# Mutating an antibody Fv against a bacterial cation transporter

The target was a cation transporter from Bacillales, possibly a single domain of it.

Target sequence: MITAKMIVQNMKTEQDKQKVDAVLHDVWGVRQVEADLTTKEVLISYNENAASLHDFEQAIIDCGYQLAPQAE

Starting Fv, numbered sequentially along each chain: VH: QVQLQQSGAELAKPGASVNLSCKASGYTFTSHYMHWVKQRPGQGLEWIGYILAKRGFISYNQQFKDKATLTADKSSSTAYMQLSRLTYEDSSVYYCARLPSYKSGGVRALDVWGTGTTVTVSS VL: DVLMTQIPLSLPVSLGDQASISCRSSQNLQLSDGKSYLEWYLQKPGQSPKLLIYKVSNLASGVPDRFSGSGSGTDFTLKISRVEAEDLGVYYCFQKFYQPPTFGSGTKLEIK

In silico complex, binder last:
């Protein structure tokens, strides 16, 4: 299990948060998703043997949201 | 065989509306995105929007938000696009295209395109 | 909107030639991990577009290995090592990294 953070720049409303949450939970291997509308941060816990961070990034992009580059 | 069969050519007058259909077969229709794309005669491609029927998610290009209305019928595996208040600028070929939402469903790109529907707006 | 600029707009070739098509994005399509989200489509005369390449360099199923994609960030290239008659048509690059997703202006590959 790993935890990772993404920044979803255009997640503005509760409906955006619900949409992001739903598409991330559809990725095989996800355990937990926590999204914060104020910080635009999305934390995921997942099984690294079933999924990679790229799978979650792709899900967000495919449903129409923009990711910020990782700060580090 | 994944296939997207689109409805036949439409001839309409300015100010009218048309309803275009895109029938999916060979995959689980509700679980994958259905995108719509416009192509003007002899020119490039414009993205209109998508629908994800399982979740009821819809997204529009802002340019088309007051022109196009996307719906889906889960029981018939058919996506629809209504074009309203038609003008001569709406004369185009319109495509549906699938974006798989799962790795095992296909490549996460517009991997299957429909046959296209020509709309002609003429007085 | 993200502008996708293709060069050239028209590319006349002889069969067997190498062809190279450029696509430039007005915005960076690359995440910090080095991955970019750029696709290529071919529309043959009278047909619907068809996926050729996804994620810059991955060939779609059934696409011959004479096709290749490369690039990162804002600059991307599609190459055909030996053009065949079935390769003729209009090539489009496409980004869905930013909303709205946008296509390039197209490059028509045609016989001299």

All structures and binding changes here were predicted by computer, not measured.

## 1. VH Y50E + R55K + F57Y

VH Tyr50 hydrogen-bonded to target Lys19 and the Cys63 backbone, VH Arg55 touched target Ala22 and paired with Asp26, and VH Phe57 rested on target Lys19. These mutations yielded a much looser predicted binder. No reliable pose emerged to explain why, and the starting design remained the template.

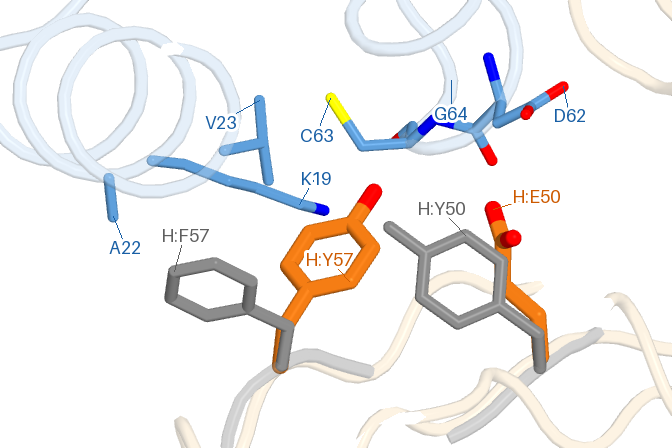
VH F57Y + Y50E overlaid on the template's pose near target Lys19 and Cys63, with old side chains gray, new ones orange and target residues blue. Here and below, any dashes link polar atoms that lie close in one sampled model; the description keeps to bonds found in a majority of the models.

## 2. VH F57L + Y102R and VL Q99N

VH Phe57 lay on target Lys19 and VL Gln99 on target Gly64, while VH Tyr102 had no lasting contact. This mutant was predicted to bind far more weakly than the template. Its placement was too uncertain to interpret.

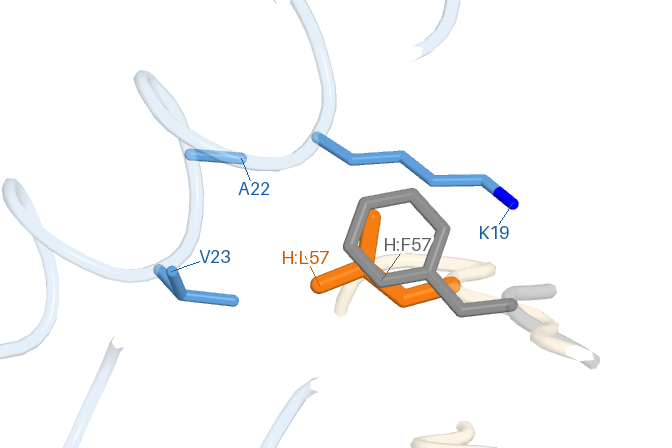
VH F57L near target Lys19, Ala22 and Val23.

## 3. VL L31H + D33Y + Y37H

VL Leu31 touched target Glu57 and Leu67, and VL Asp33 sat near the like-charged Glu57. VL Tyr37 hydrogen-bonded to target His54 and contacted Gln58 and Ile61. The predicted effect on binding was favorable, and this mutant became the template.

VL Tyr33 spread across target Met6, Leu53, Glu57 and Glu72, with a backbone hydrogen bond to His54. VL His31 kept only target Glu57, to which VL His37 now hydrogen-bonded. The tyrosine's broad contact may have helped, but its contribution was not isolated.

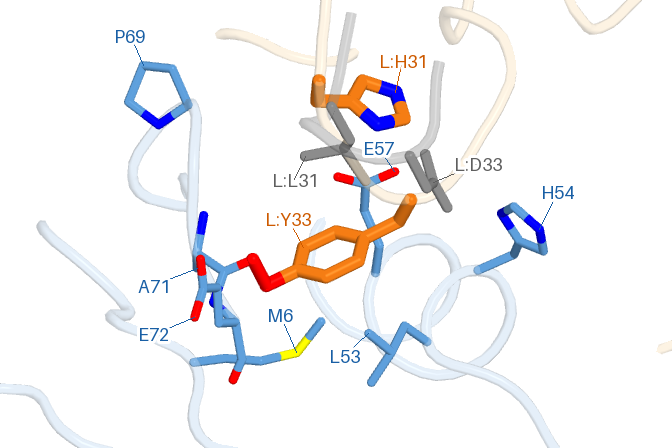
VL D33Y + L31H near target Met6, Leu53 and Glu57, with the old binder overlaid on the new pose.

## 4. VH Y33Q + R108E and VL Y98R

VH Tyr33 covered target Asp62 and Cys63, VH Arg108 touched target Gln58 and paired with Asp62, and VL Tyr98 met target Gln66. The result was a far looser predicted binder, with no dependable pose. A glutamate facing target Asp62 could have been repelled, though any of the mutations might have contributed.

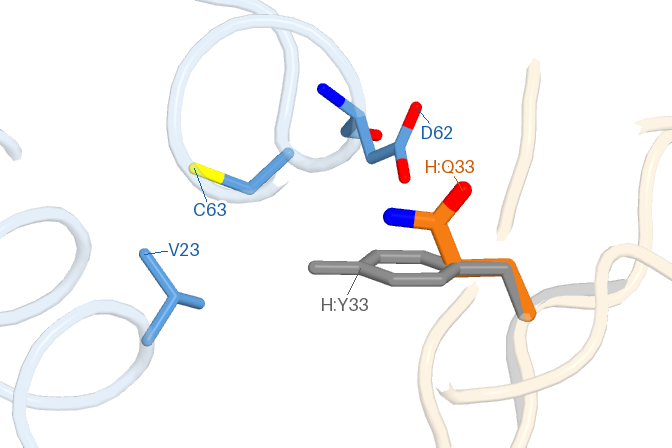
VH Y33Q overlaid on the template's pose near target Val23, Asp62 and Cys63.

## 5. VH R55Y and VL H31L

VH Arg55 lay against target Ala22 and formed a salt bridge with Asp26; VL His31 touched target Glu57. This mutant bound more strongly in the prediction and became the template.

VH Tyr55 lay over both target residues and hydrogen-bonded to Asp26, while neighboring VH Lys54 took over the salt bridge. The restored VL Leu31 still touched target Glu57, and VL Ser32 and Tyr33 reached target Gln70. Adding a ring while keeping a charge partner for target Asp26 plausibly contributed.

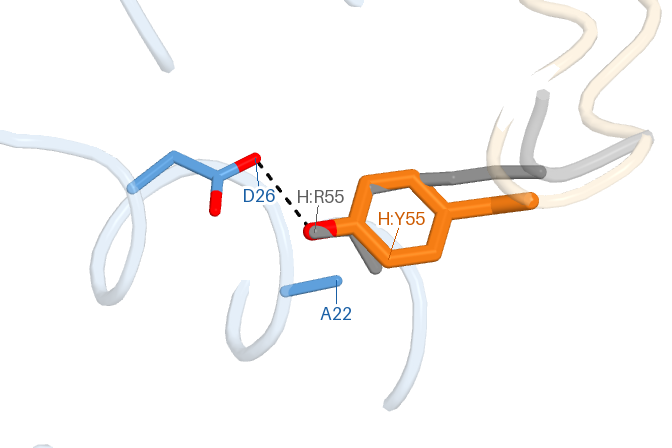
VH R55Y beside target Ala22 and Asp26.

## 6. VL S32A + Y33N

Both original residues hydrogen-bonded to target Gln70, and VL Tyr33 also covered target Met6, Leu53 and Glu57. The computed effect was strongly unfavorable.

VL Ala32, lacking a hydroxyl, merely touched target Pro69 and Gln70, and VL Asn33 offered only a hydrogen bond to target Glu57. VH Lys103 also lost its salt bridge to target Asp55. The loop's reduced contact may explain the decline.

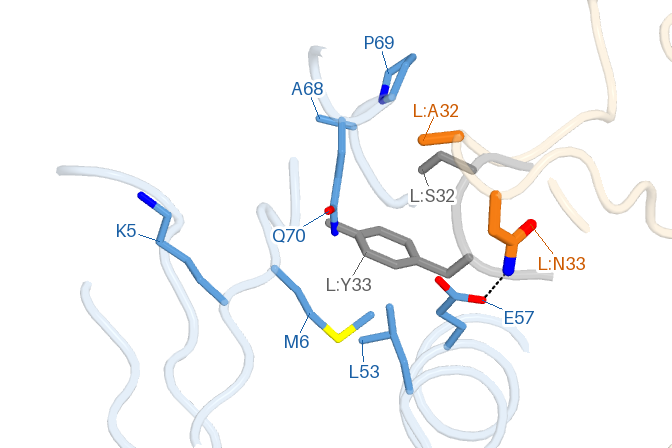
VL Y33N + S32A near target Met6, Leu53, Glu57 and Gln70.

## 7. VH Y33F and VL Q99N

VH Tyr33 covered target Asp62 and Cys63 and hydrogen-bonded to the Cys63 backbone; VL Gln99 touched target Gly64. These mutations yielded a much looser predicted binder.

VH Phe33 kept the packing but had no hydroxyl for the bond, and the shorter VL Asn99 hardly reached target Gly64. VH Tyr102 gained contacts, while VH Lys103 lost target Asp55. Even these conservative mutations apparently removed useful polarity or reach.

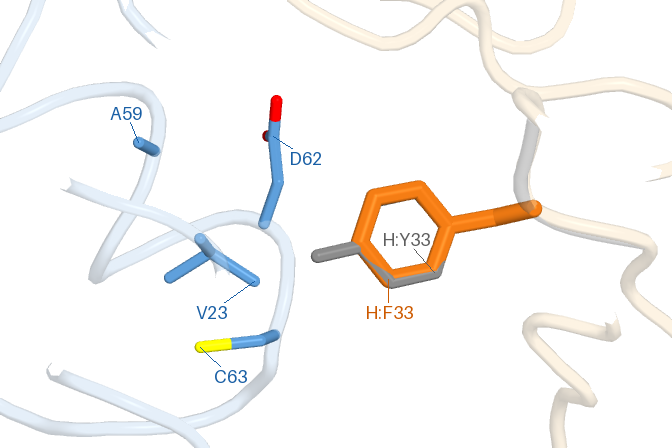
VH Y33F beside target Asp62 and Cys63.

## 8. VH L99Y + R108Y

VH Leu99 rested on target Asp62, while VH Arg108 paired with that aspartate and touched target Gln58. The mutant was predicted to bind more weakly than the template.

VH Tyr99 hydrogen-bonded to target Asp62, and VH Tyr108 kept target Gln58 without the salt bridge. Two new rings may have crowded this spot, although the contacts did not settle the cause.

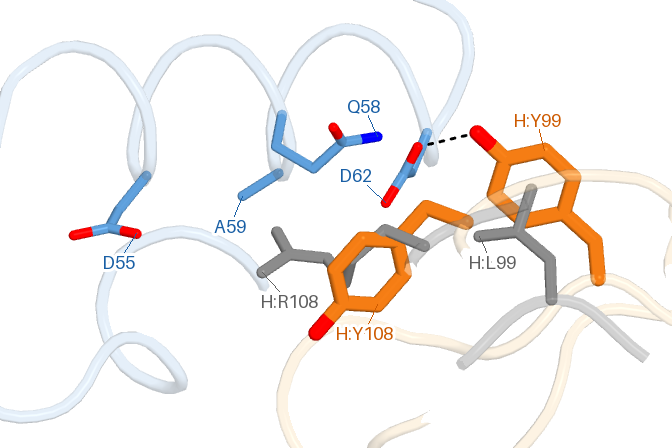
VH R108Y + L99Y near target Gln58 and Asp62.

## 9. VL K35E + H37Y

VL Lys35 had no persistent contact, and VL His37 touched target Gln58 and Ile61. The predicted effect was favorable, making this the new template.

The restored VL Tyr37 kept those contacts and also packed against and hydrogen-bonded to target His54, which VL Glu35 only grazed. VL Tyr33 lost much of its contact. The longer reach of VL Tyr37 was a likely benefit, though the glutamate could also have mattered.

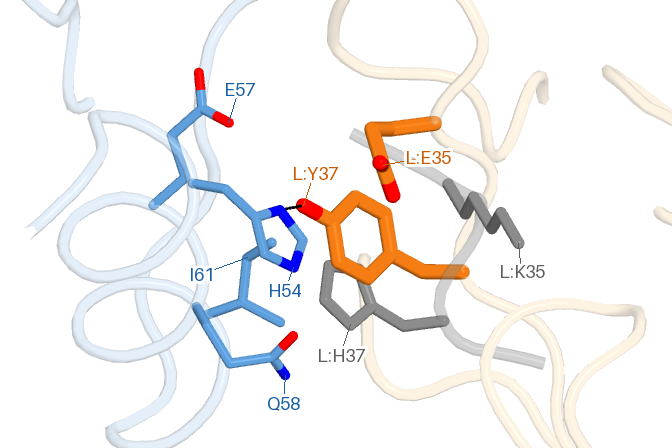
VL H37Y + K35E near target His54, Gln58 and Ile61.

## 10. VH Y55H + F57L and VL Y37M

VH Tyr55 engaged target Ala22 and Asp26, VH Phe57 spanned target Lys19 and Ala22, and VL Tyr37 met target His54, Gln58 and Ile61. These mutations yielded a looser predicted binder.

VH His55 preserved the tyrosine's contacts, but VH Leu57 lost target Ala22 and VL Met37 lost target His54. Those two losses seemed the likelier causes.

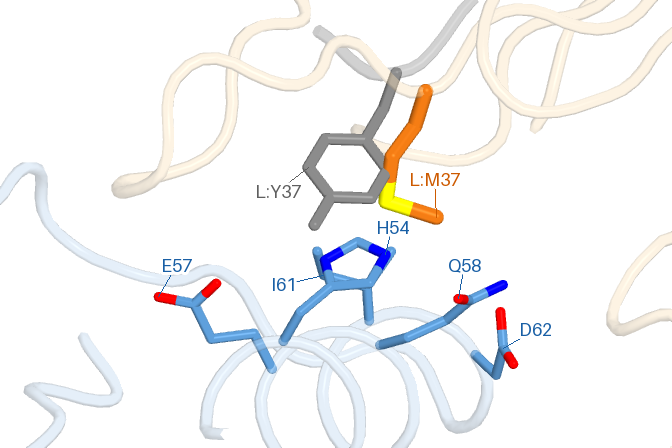
VL Y37M near target His54, Gln58 and Ile61.

## 11. VH Y55A + F57Y and VL K96R

VH Tyr55 and Phe57 together covered target Lys19, Ala22 and Asp26, and VL Lys96 paired with target Asp62. Modelled binding was far weaker than the template's.

The pose shifted. VL Arg96 kept its salt bridge, but VH Ala55 made no stable contact, VH Tyr57 kept only target Lys19, and VH Lys54 and Lys103 lost their salt bridges. Removing the ring at VH 55 may have unseated this edge.

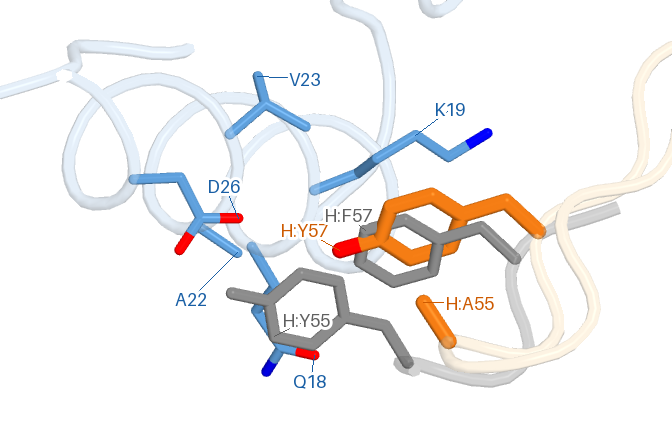
VH F57Y + Y55A near target Lys19, Ala22 and Asp26.

## 12. VH Y33S + Y55R and VL F97K

VH Tyr33 hydrogen-bonded to the backbone of target Cys63, VH Tyr55 to target Asp26, and VL Phe97 lay on target Ile61. The predicted effect was severely unfavorable. No trustworthy pose was found, perhaps because three contacting rings disappeared at once.

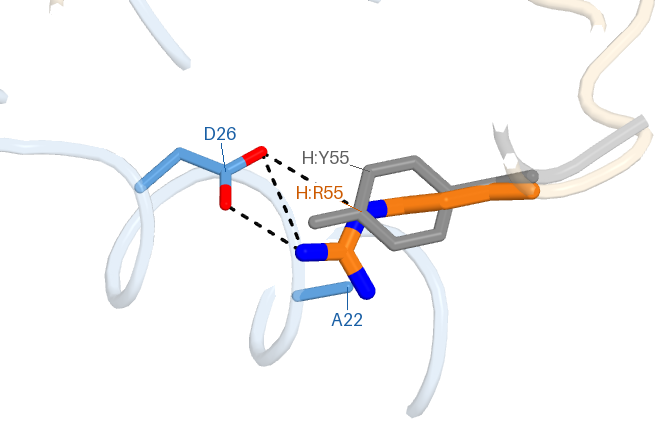
VH Y55R beside target Ala22 and Asp26.

## 13. VH Y55R and VL S32P + Y33P

VH Tyr55 covered target Ala22 and Asp26. In this template, VL Ser32 hydrogen-bonded to target Glu57 and VL Tyr33 touched target Glu72. The mutations yielded a far looser predicted binder.

VH Arg55 paired with target Asp26 again, VL Pro32 touched target Pro69, and VL Pro33 made no regular contact. VH Tyr33 lost its bond to target Cys63. Adjacent prolines may have distorted the loop, compounding the loss of the VH 55 ring.

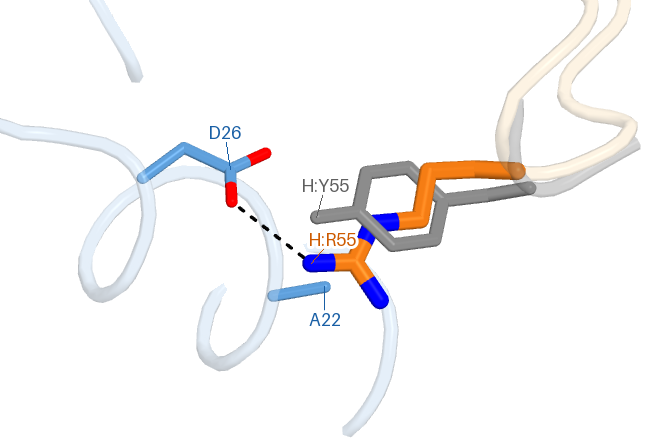
VH Y55R next to target Ala22 and Asp26.

## 14. VH F57G + R108F and VL S32D

VH Phe57 spanned target Lys19 and Ala22, VH Arg108 engaged target Gln58 and Asp62, and VL Ser32 bonded to target Glu57. This mutant was expected to bind much more weakly. Without a credible pose, lost packing from the glycine and repulsion between the new aspartate and target Glu57 remained guesses.

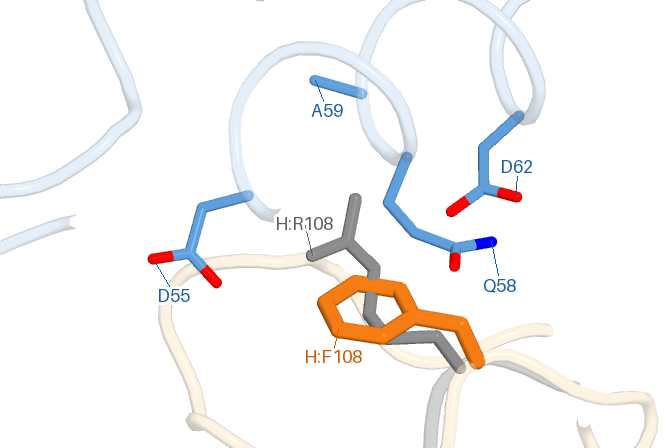
VH R108F overlaid on the template's pose near target Gln58 and Asp62.

## 15. VH Y50R and VL Y98F

VH Tyr50 lay on target Cys63 and hydrogen-bonded to its backbone; VL Tyr98 touched target Gln66. The computed effect was strongly unfavorable.

VL Phe98 kept its contact, whereas VH Arg50 left target Cys63 and bonded to the Asp62 backbone. Losing the tyrosine's fit against that cysteine was the more probable cause.

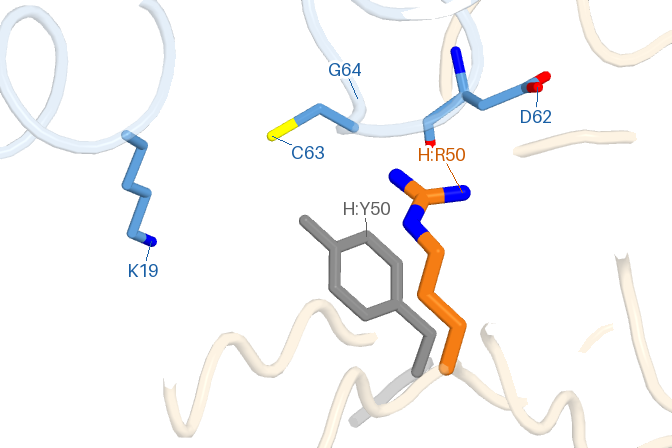
VH Y50R near target Asp62 and Cys63.

## 16. VH R108Y and VL Y33D

VH Arg108 touched target Gln58 and paired with Asp62, and VL Tyr33 touched target Glu72. These mutations yielded a predicted binder about equivalent to the template, which was kept.

VH Tyr108 retained target Gln58 and hydrogen-bonded to Asp55, which lost its salt bridge with VH Lys103. VL Asp33 sat against the like-charged target Glu57, while VL Gln30 gained hydrogen bonds to target Gln70. Gains and losses may have cancelled, suggesting that neither original residue was indispensable.

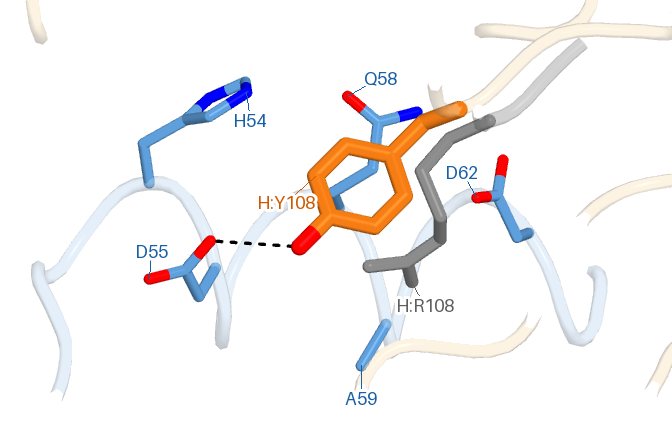
VH R108Y near target Asp55, Gln58 and Asp62.

## What the predictions favored

Mutant 9 was the best overall and was predicted to bind far better than the starting design. It differed from the start by VH R55Y and VL D33Y + K35E.

Final sequence: VH: QVQLQQSGAELAKPGASVNLSCKASGYTFTSHYMHWVKQRPGQGLEWIGYILAKYGFISYNQQFKDKATLTADKSSSTAYMQLSRLTYEDSSVYYCARLPSYKSGGVRALDVWGTGTTVTVSS VL: DVLMTQIPLSLPVSLGDQASISCRSSQNLQLSYGESYLEWYLQKPGQSPKLLIYKVSNLASGVPDRFSGSGSGTDFTLKISRVEAEDLGVYYCFQKFYQPPTFGSGTKLEIK

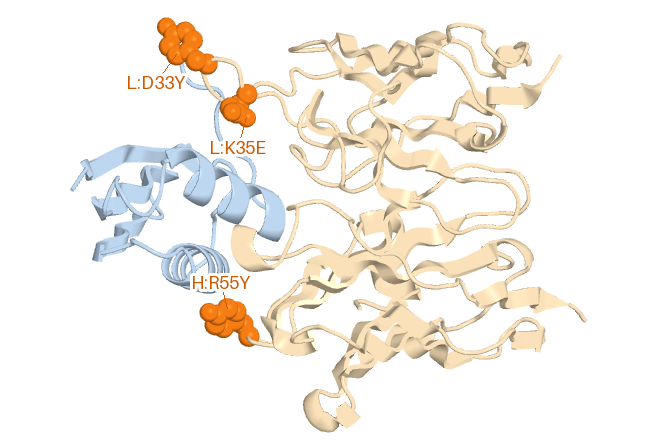
The final complex, with the target pale blue, the binder pale orange and side chains that differ from the start as orange spheres.

Every mutant combined mutations, so these preferences were inferences. The predictions favored aromatic rings against the target's helices, often with a hydroxyl for hydrogen bonding: VH Tyr33 and Tyr50 at target Cys63, VH Tyr55 at target Ala22 and Asp26, and VL Tyr37 along target His54, Gln58 and Ile61. VH Phe57 and VL Phe97 supplied further packing at target Lys19 and Ile61, respectively.

The target's aspartates were met by positive side chains: Asp26 by VH Lys54, Asp55 by VH Lys103, and Asp62 by VL Lys96 and VH Arg108. VH 108 and VL 33 showed some tolerance when changed together.

The predictions argued against shrinking the central rings, removing their hydrogen-bonding hydroxyls, putting a negative charge opposite target Asp62, or placing consecutive prolines at VL 32 and 33.